Student: A histidine on a loop, next to a glutamate and just ahead of a strand, marks this site on an acyl-CoA thioester hydrolase from Sulfobacillus. The binder is an antibody Fv, numbered sequentially along each chain.

The target: MQGILIGGKRFVHETEIRVRFCETDANKHVSQVSYVIYFEQARTEFIDSLIGEDFDWWSERYSLVLARQSISYLAPAYFRQVLKVYTGIASIGRSSLNLYHLVIEKEHGTLIANQDSTIVLIDQETQRSHAWPDSFRERVIALLNDDVS

The starting design: VH: EVQLQESGPSLVKPSQTLSLTCSVTGDSVELQAWSWIRKFPGNKLEYMGYIGVPGETHYHPSLKSRISITRDTSKNQYYLQLNSVTTEDTATYYCASVSGDVWGAGTTVTVSS VL: DIVLTQSPATLSVTPGDSVSLSCRASQSVYPFLHWYQQKSHESPRLLIKYASTLVSGIPSRFSGSGSGTDFTLSINSVETEDFGMYFCQQSKSKTRTFGGGTKLEIK

Modelled complex:
Amino acid sequence: MQGILIGGKRFVHETEIRVRFCETDANKHVSQVSYVIYFEQARTEFIDSLIGEDFDWWSERYSLVLARQSISYLAPAYFRQVLKVYTGIASIGRSSLNLYHLVIEKEHGTLIANQDSTIVLIDQETQRSHAWPDSFRERVIALLNDDVS
Amino acid sequence: EVQLQESGPSLVKPSQTLSLTCSVTGDSVELQAWSWIRKFPGNKLEYMGYIGVPGETHYHPSLKSRISITRDTSKNQYYLQLNSVTTEDTATYYCASVSGDVWGAGTTVTVSS
Amino acid sequence: DIVLTQSPATLSVTPGDSVSLSCRASQSVYPFLHWYQQKSHESPRLLIKYASTLVSGIPSRFSGSGSGTDFTLSINSVETEDFGMYFCQQSKSKTRTFGGGTKLEIK
């Protein structure tokens, strides 16, 4: 993974998606629901790249919850295309992380969709937000401050 | 509401470099993929190449040694540079979105001594 | 390069006729085949994208079909504004190519 600058925003993670037939609708292009799945995959892959062993990320006690997202559908994508989902960080709070994504068609570099979202770390036993582990927060801040090209 | 406008010389001498500018309004130049396409006398179209949103370029193999497509986000423009032109490069040059739904009006360039 | 061969080179018709324009690719490109119209002194205009998807604002008398290597643009009941050049274009390859064009002219 290498950071790049697109439209004045920094992107630090890439996820590659091969569009499958089941992800298209009767109009032969990728359905709106499929993009939600692509963003979920990109988000999950990015978070997985930052988690360490200093916190019990996979217990039933802690959950990453998508609190909000906003999706713009800018151009259609089609079966057999390859898409790249770029992920960047807008900001980090105590228990929240604001992300943004671009979807680019790989072969010709056309912009397909964008998204921004907020995820929150929840303690399922208390049902309240839980602060990010210090190491996770430090890794996010390092990416926010990284000078990439 | 996205609009494209080509600008540049209408006459270029053989062996010189042809430089064209596409001015983009109504959208940010770095948030679309943009192409250069030319129409020869005789109504034949050639897809010369494009620049994608991430900034990667692709050029027609027959032009690869002498073509360059670049963009300037501060001016909201993208450019064609074609080196070592010959009379075979006489054409109407269009800027267009890679999606093909937005085109400039075209600019006719004659290569003649 | 993927070669696109359009036929016929010229098609002379009377307004009200229905016509079909052919585009044959040297290798399979479906669905990455698009159709453009270019009238005299105008820029190309996208009519059909991805073989069969009609572009918003294009009259419903235009339609596209085909698969594999063989593609057809159909115009049902040609109108006087339809005369001009028609090009197919493929985007299967990074090296995008156009067909040689079909001139639709009044008989």
């Amino acid at each position: 993974m290498q950071g790049i600058l697109i439209g004045g925003k920094r992107f630090v993670h890439e996820t590659e998606i091969r569009v499958r037939f089941c992800e298209t609708d009767a109009n032969k292009h990728v359905s709106q629901v499929s993009y939600v799945i692509y963003f979920e995959q990109a988000r999950t892959e990015f978070i997985d790249s930052l988690i360490g062993e200093d916190f019990d990320w996979w217990s039933e006690r802690y959950s990453l919850v998508l609190a909000r997202q906003s999706i713009s559908y800018l151009a259609p994508a089609y079966f057999r295309q390859v898409l790249k989902v770029y992920t960047g960080i807008a900001s980090i709070g105590r228990s929240s992380l604001n992300l943004y994504h671009l979807v680019i068609e790989k072969e010709h570099g056309t912009l397909i969709a964008n998204q921004d979202s907020t995820i929150v770390l929840i303690d399922q036993e208390t049902q309240r937000s839980h602060a990010w582990p210090d190491s996770f927060r430090e890794r996010v801040i390092a990416l926010l401050n990284d000078d990439v090209s | 509401e996205v609009q494209l406008q080509e600008s540049g010389p209408s006459l270029v001498k053989p062996s010189q470099t042809l430089s064209l500018t596409c001015s983009v309004t109504g959208d940010s130049v770095e948030l679309q993929a943009w192409s250069w396409i030319r129409k020869f006398p005789g109504n034949k179209l050639e897809y010369m190449g494009y620049i994608g949103v991430p900034g990667e370029t692709h050029y027609h193999p027959s032009l690869k040694s002498r073509i360059s497509i670049t963009r300037d986000t501060s001016k909201n423009q993208y450019y064609l540079q074609l080196n070592s032109v010959t009379t075979e490069d006489t054409a109407t040059y269009y800027c267009a979105s890679v999606s093909g739904d937005v085109w400039g009006a075209g600019t006719t360039v004659t290569v003649s001594s | 390069d993927i070669v696109l061969t359009q036929s016929p080179a010229t098609l002379s018709v009377t307004p009200g006729d229905s016509v079909s324009l052919s585009c044959r690719a040297s290798q399979s490109v479906y669905p990455f085949l698009h159709w453009y119209q270019q009238k005299s002194h105008e820029s190309p205009r996208l009519l059909i994208k991805y073989a069969s998807t009609l572009v918003s604002g294009i009259p419903s008398r235009f339609s596209g079909s085909g698969s594999g290597t063989d593609f057809t643009l159909s115009i049902n009941s040609v109108e006087t504004e339809d005369f001009g050049m028609y090009f197919c274009q493929q985007s299967k390859s990074k090296t995008r190519t156009f067909g040689g064009g079909t001139k639709l002219e009044i008989k």

How does the antibody meet the site?

Tutor: Its heavy and light chains converge on the target's His108. Heavy loops also reach Gly7 and the strands bearing Ile104 and Thr110, while light loops reach Tyr78 and Gln81. All structures here are computer models, and effects on binding are predicted from them, not measured.

Student: What happens with heavy V53L, in CDR-H2, together with light Y50I, in CDR-L2?

Tutor: Predicted binding is weaker. Heavy Val53 nestles against the target's Ile104, Gly109 and Leu111, with a backbone-to-backbone hydrogen bond to Gly109, and light Tyr50 rests on Tyr78. The variant cannot be placed reliably. Leucine may crowd that spot, but this step cannot separate the substitutions.

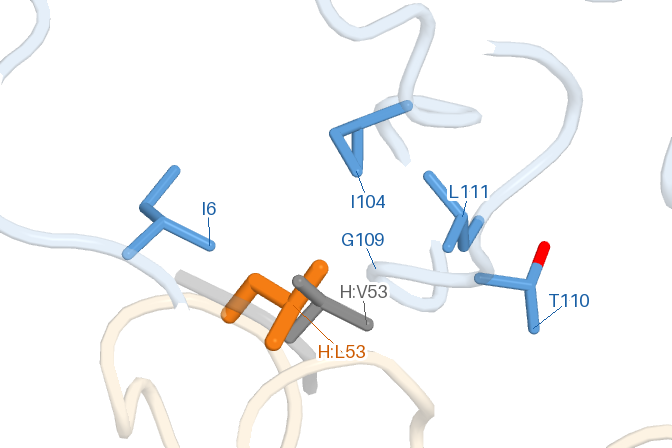
Heavy V53L is overlaid on the earlier pose near Ile104, Gly109 and Leu111, with the old side chain gray, the new one orange and target residues blue. Each close-up shows one of several predicted models, with close polar atoms joined by dashes; only those that persist from model to model count as bonds in the text.

Student: And heavy L31V, in CDR-H1?

Tutor: It is predicted to be deleterious. Leucine only grazes the target's Ile6, Gly7 and Leu111, and the shorter valine may fall out of reach, though its pose is too uncertain to tell.

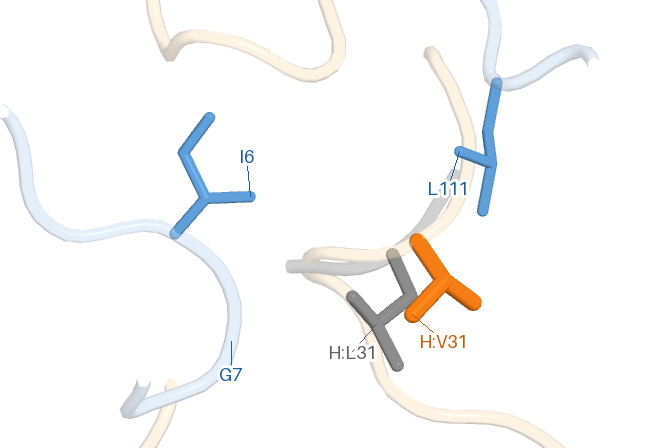
Heavy L31V is overlaid on the earlier pose beside Ile6, Gly7 and Leu111.

Student: How does light R96K, in CDR-L3, fare?

Tutor: Predicted binding is weaker. Arginine lies against the target's His108 and hydrogen-bonds to it. No dependable pose emerges with lysine, which keeps the charge, so arginine's flat, hydrogen-bonding guanidinium group probably matters.

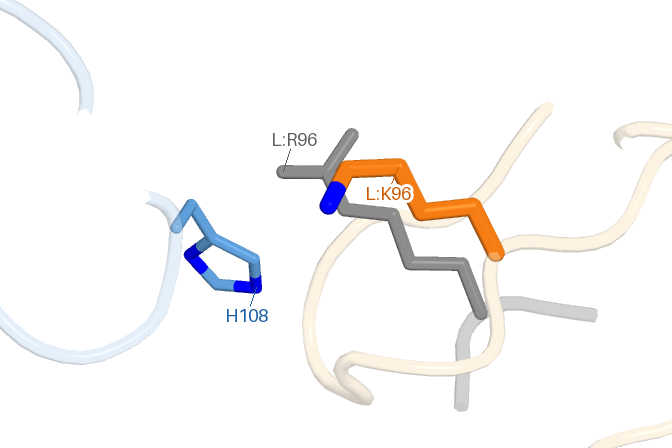
Light R96K is shown with His108.

Student: What about light F32Y, in CDR-L1?

Tutor: The substitution is predicted to be deleterious. Phenylalanine leans on the target's Gln81. Tyrosine adds only a hydroxyl, but without a trustworthy pose the cause is unclear. The starting design remains the current lead.

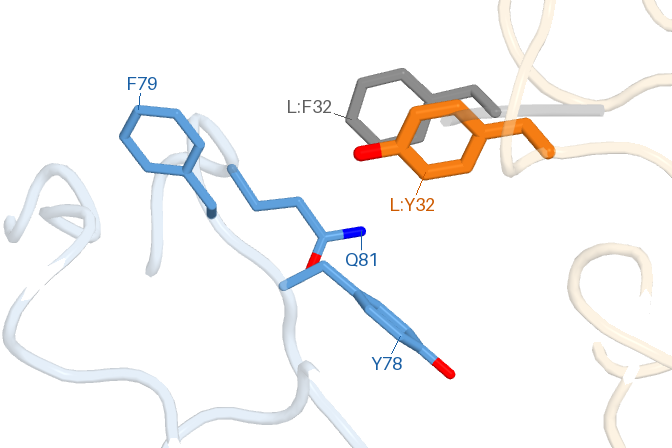
Light F32Y appears with Tyr78, Phe79 and Gln81.

Student: And heavy Y50H, in CDR-H2?

Tutor: Predicted binding is much stronger, and this becomes the current lead. Tyrosine touches the target's His108 and hydrogen-bonds to the backbone of Glu107. Histidine keeps the former contact and gives up the latter, while light Lys94 gains a backbone hydrogen bond to His108. The smaller ring may let both chains settle more closely around the target loop.

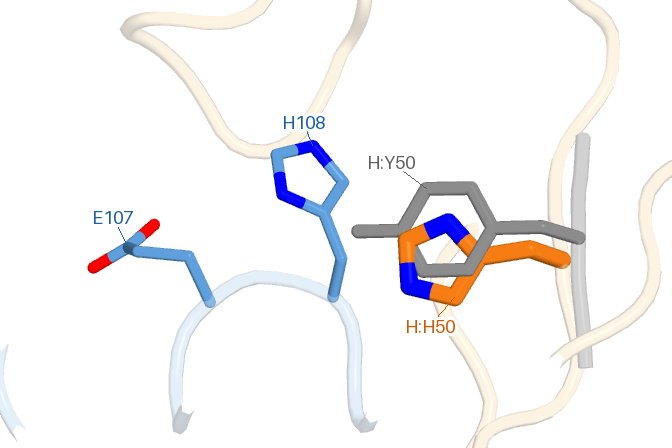
Heavy Y50H is shown beside Glu107 and His108.

Student: What does heavy E30T do in CDR-H1?

Tutor: It is predicted to be neutral, so it is not kept. Glutamate lies against the target's Gly7, which threonine only brushes. Heavy Pro54 picks up contact with Ile6, perhaps compensating.

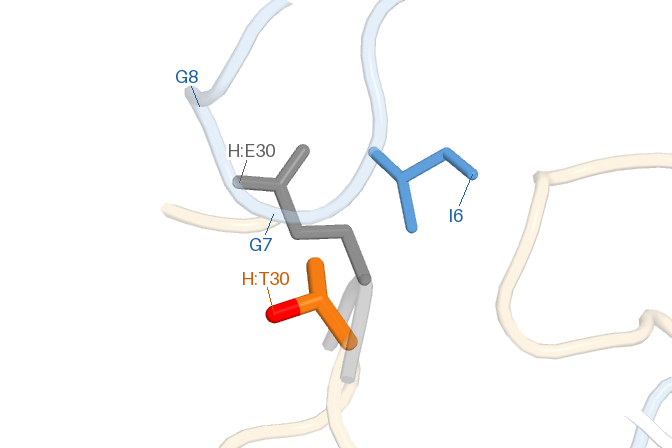
Heavy E30T appears near Ile6, Gly7 and Gly8.

Student: And light P31R, in CDR-L1?

Tutor: That is predicted to be beneficial, and it joins the current lead. Proline makes no lasting target contact. Arginine comes near the target's Lys28, a pairing of like charges that cannot explain the gain. However, neighboring light Tyr30 now meets Arg80, so removing proline may let the loop sit better.

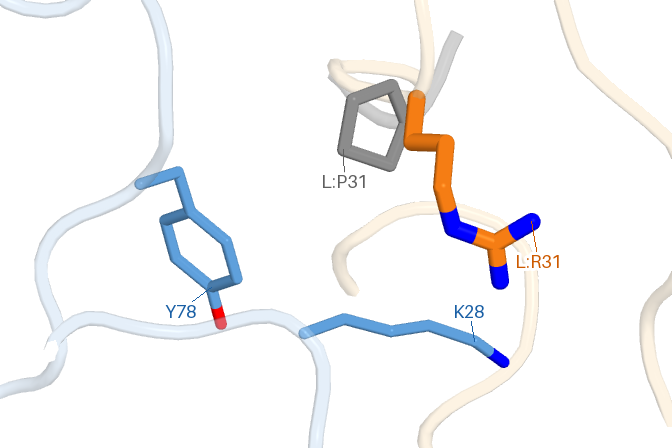
Light P31R is shown with Lys28 and Tyr78.

Student: What comes of heavy V98G, in CDR-H3?

Tutor: Predicted binding is weaker. Valine fits against the target's His108 and Thr110, whereas glycine makes no steady contact. Heavy Ala33 also loses Thr110, and light Lys94 loses its bond to His108, suggesting that valine supports the surrounding interface.

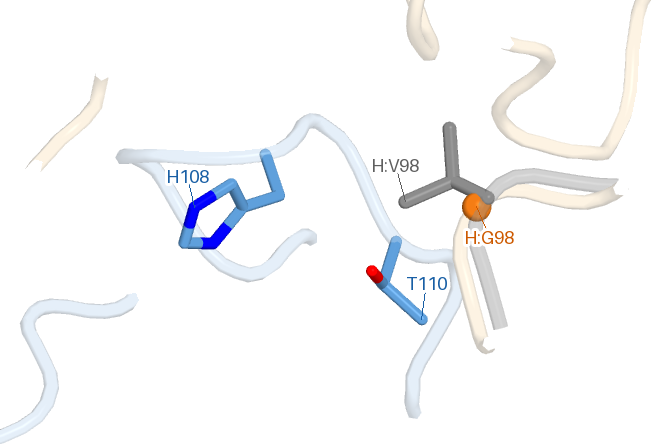
Heavy V98G appears with His108 and Thr110.

Student: How about heavy P54E, in CDR-H2?

Tutor: The prediction is neutral, and proline stays. Both residues contact the target's Tyr86 and Ile104. Glutamate adds a salt bridge to Lys84 and a hydrogen bond to Tyr86, but heavy Glu30 loses the hydrogen bond it makes to the Gly7 backbone in the current lead. That loss, or the cost of stripping water from charged groups, may cancel the gains.

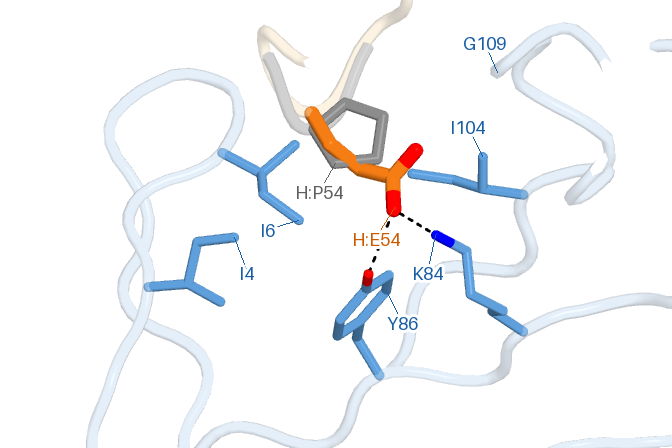
Heavy P54E is shown among Lys84, Tyr86 and Ile104.

Student: And heavy V98M with light S91T, one in each CDR3?

Tutor: Together they are predicted to be deleterious. Methionine retains valine's contacts with the target's His108 and Thr110, and threonine skims His108 as serine does. Light Lys94 loses its bond to His108. Extra bulk may disturb the fit, though either substitution could be responsible.

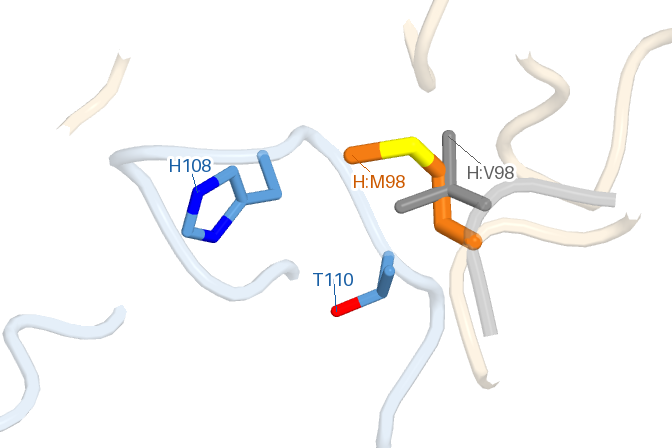
Heavy V98M is shown against His108 and Thr110.

Student: What does light S93A, in CDR-L3, change?

Tutor: Predicted binding is about the same, and serine stays. This position hydrogen-bonds to the target's His108 through its backbone, which alanine does too, so the hydroxyl seems dispensable. Heavy Leu31 also gains contact with Gly7, without evident benefit.

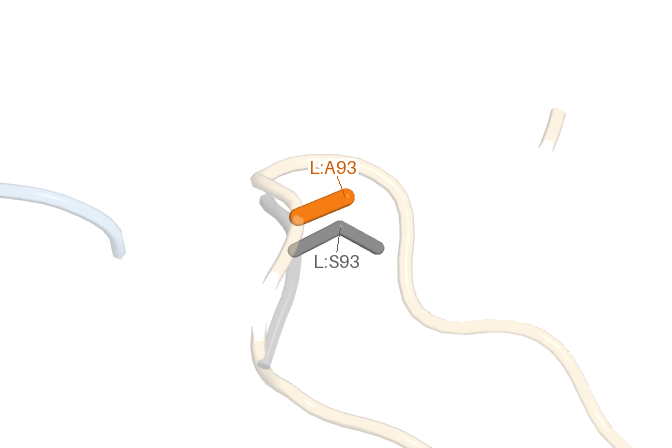
Light S93A is shown with no target residue close enough to be drawn.

Student: What about heavy E30D and L31M together, in CDR-H1?

Tutor: Predicted binding is stronger, and both enter the current lead. Aspartate keeps glutamate's hydrogen bond to the target's Gly7 backbone, though not its packing there. Where leucine only grazes Gly7 and Leu111, methionine settles against Ile6 and Gly7. Its flexible, nonpolar chain may suit that surface, but the credit belongs to the pair.

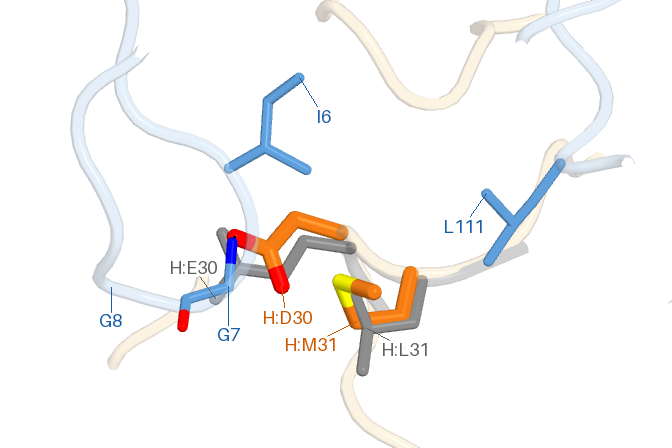
Heavy E30D and L31M appear beside Ile6, Gly7 and Leu111.

Student: And heavy D30E, which puts the glutamate back?

Tutor: It is predicted to be neutral, so aspartate stays. Either acid hydrogen-bonds to the target's Gly7 backbone. This points to methionine as the more useful half of the pair. Yet heavy Met31 loses its Ile6 and Gly7 contacts here, so those do not fully explain the benefit.

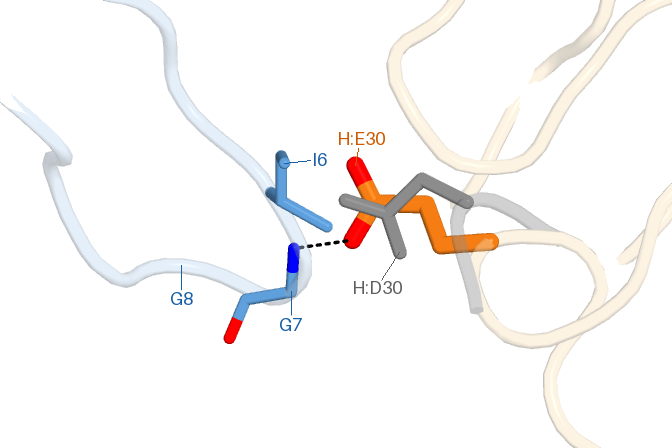
Heavy D30E is shown near Ile6, Gly7 and Gly8.

Student: How does light S91A, in CDR-L3, turn out?

Tutor: Predicted binding hardly changes, and the current lead stands. Serine and alanine both just skim the target's His108. Light Lys94 loses its bond to His108 without a clear penalty, so that bond alone is unlikely to account for the earlier gains and losses.

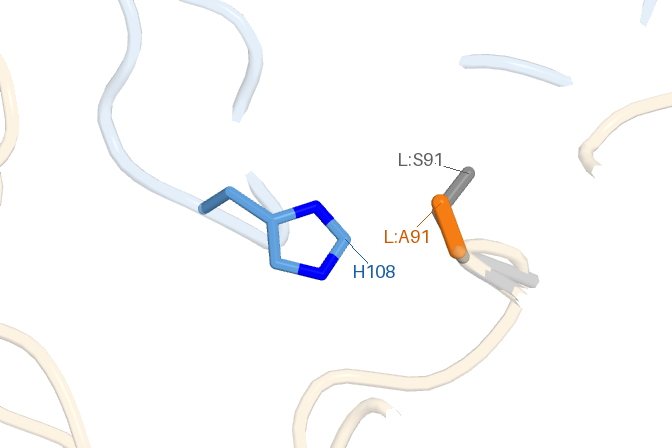
Light S91A appears beside His108.

Student: What about light Y50I by itself?

Tutor: Alone it is predicted to be neutral, and it is not adopted. Isoleucine rests on the target's Tyr78 as tyrosine does, although heavy Met31 slips off Ile6. An aromatic ring seems unnecessary here. That casts suspicion on heavy V53L in the first step, though the background has since changed.

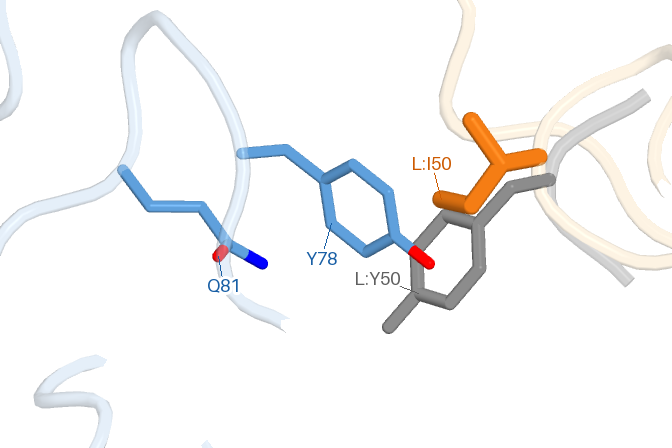
Light Y50I is shown with Tyr78 and Gln81.

Student: And heavy D30L combined with light F32Y?

Tutor: Predicted binding is weaker. Leucine touches the target's Gly7 but cannot make aspartate's hydrogen bond. Tyrosine keeps Gln81 and bonds to the Phe79 backbone, but loses the Tyr78 contact that phenylalanine has in the current lead. Heavy Met31 leaves Ile6 and Gly7, while heavy Pro54 gains Ile6. F32Y is also unfavorable alone in the starting design, so it may contribute, but leucine's share is unknown.

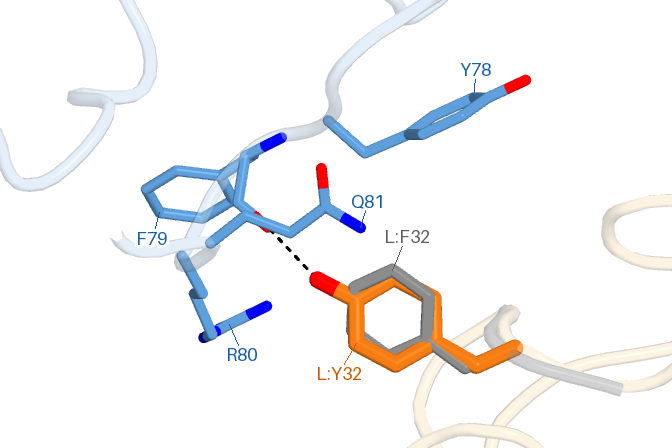
Light F32Y appears among Tyr78, Phe79, Arg80 and Gln81.

Student: What happens with heavy A33N, in CDR-H1, plus heavy V98Y?

Tutor: The pair is predicted to be strongly deleterious. Alanine and valine both sit against the target's Thr110, and valine also meets His108. The variant has no credible pose. Two larger, more polar side chains plausibly overfill this space, though neither can be singled out.

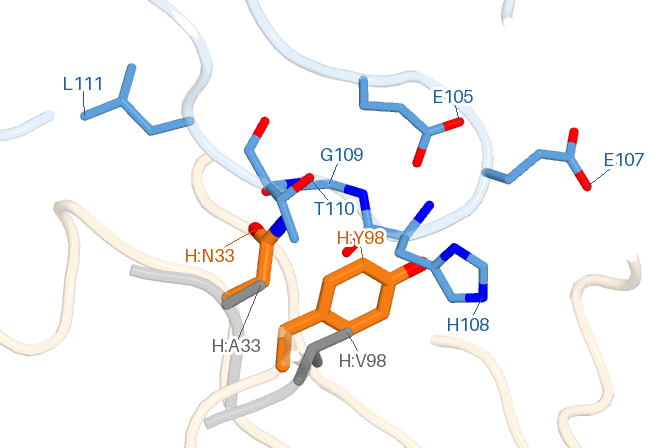
Heavy V98Y and A33N are overlaid on the earlier pose near His108 and Thr110.

Student: Which design comes out best overall?

Tutor: The one carrying heavy E30D, L31M and Y50H with light P31R. Its modelled interface is confident, and its predicted binding is much stronger than the starting design's.

Its sequence: VH: EVQLQESGPSLVKPSQTLSLTCSVTGDSVDMQAWSWIRKFPGNKLEYMGHIGVPGETHYHPSLKSRISITRDTSKNQYYLQLNSVTTEDTATYYCASVSGDVWGAGTTVTVSS VL: DIVLTQSPATLSVTPGDSVSLSCRASQSVYRFLHWYQQKSHESPRLLIKYASTLVSGIPSRFSGSGSGTDFTLSINSVETEDFGMYFCQQSKSKTRTFGGGTKLEIK

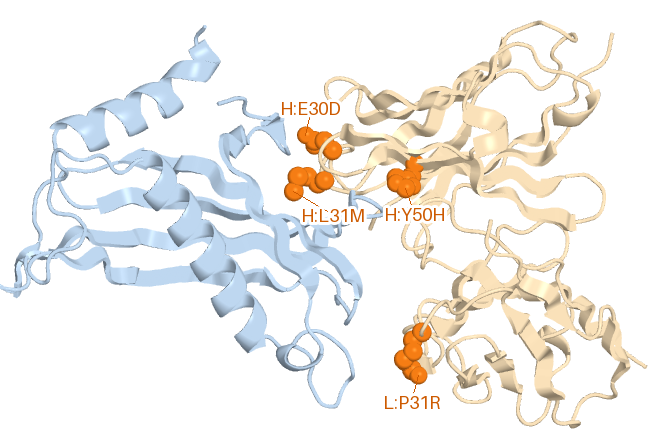
The whole final complex shows the target in pale blue, the binder in pale orange and side chains that differ from the start as orange spheres.

Student: So what does this target want from a binder?

Tutor: The predictions favor a close fit around the target's His108 and Thr110: histidine at heavy 50, arginine at light 96, and compact nonpolar residues at heavy 33 and 98. Heavy Val53 seems worth keeping for its fit at Ile104 and Gly109. Toward Ile6 and Gly7, they favor methionine at heavy 31, with either acid at heavy 30. Toward Tyr78, Arg80 and Gln81, they favor phenylalanine at light 32 and arginine over proline at light 31, possibly for loop shape.

Heavy 54 tolerates glutamate, light 50 isoleucine, and light 91 and 93 alanine. The predictions argue against lysine at light 96, tyrosine at light 32, valine at heavy 31 and glycine at heavy 98. Added bulk around heavy 33, 53 and 98 also looks risky, though that evidence comes only from paired substitutions.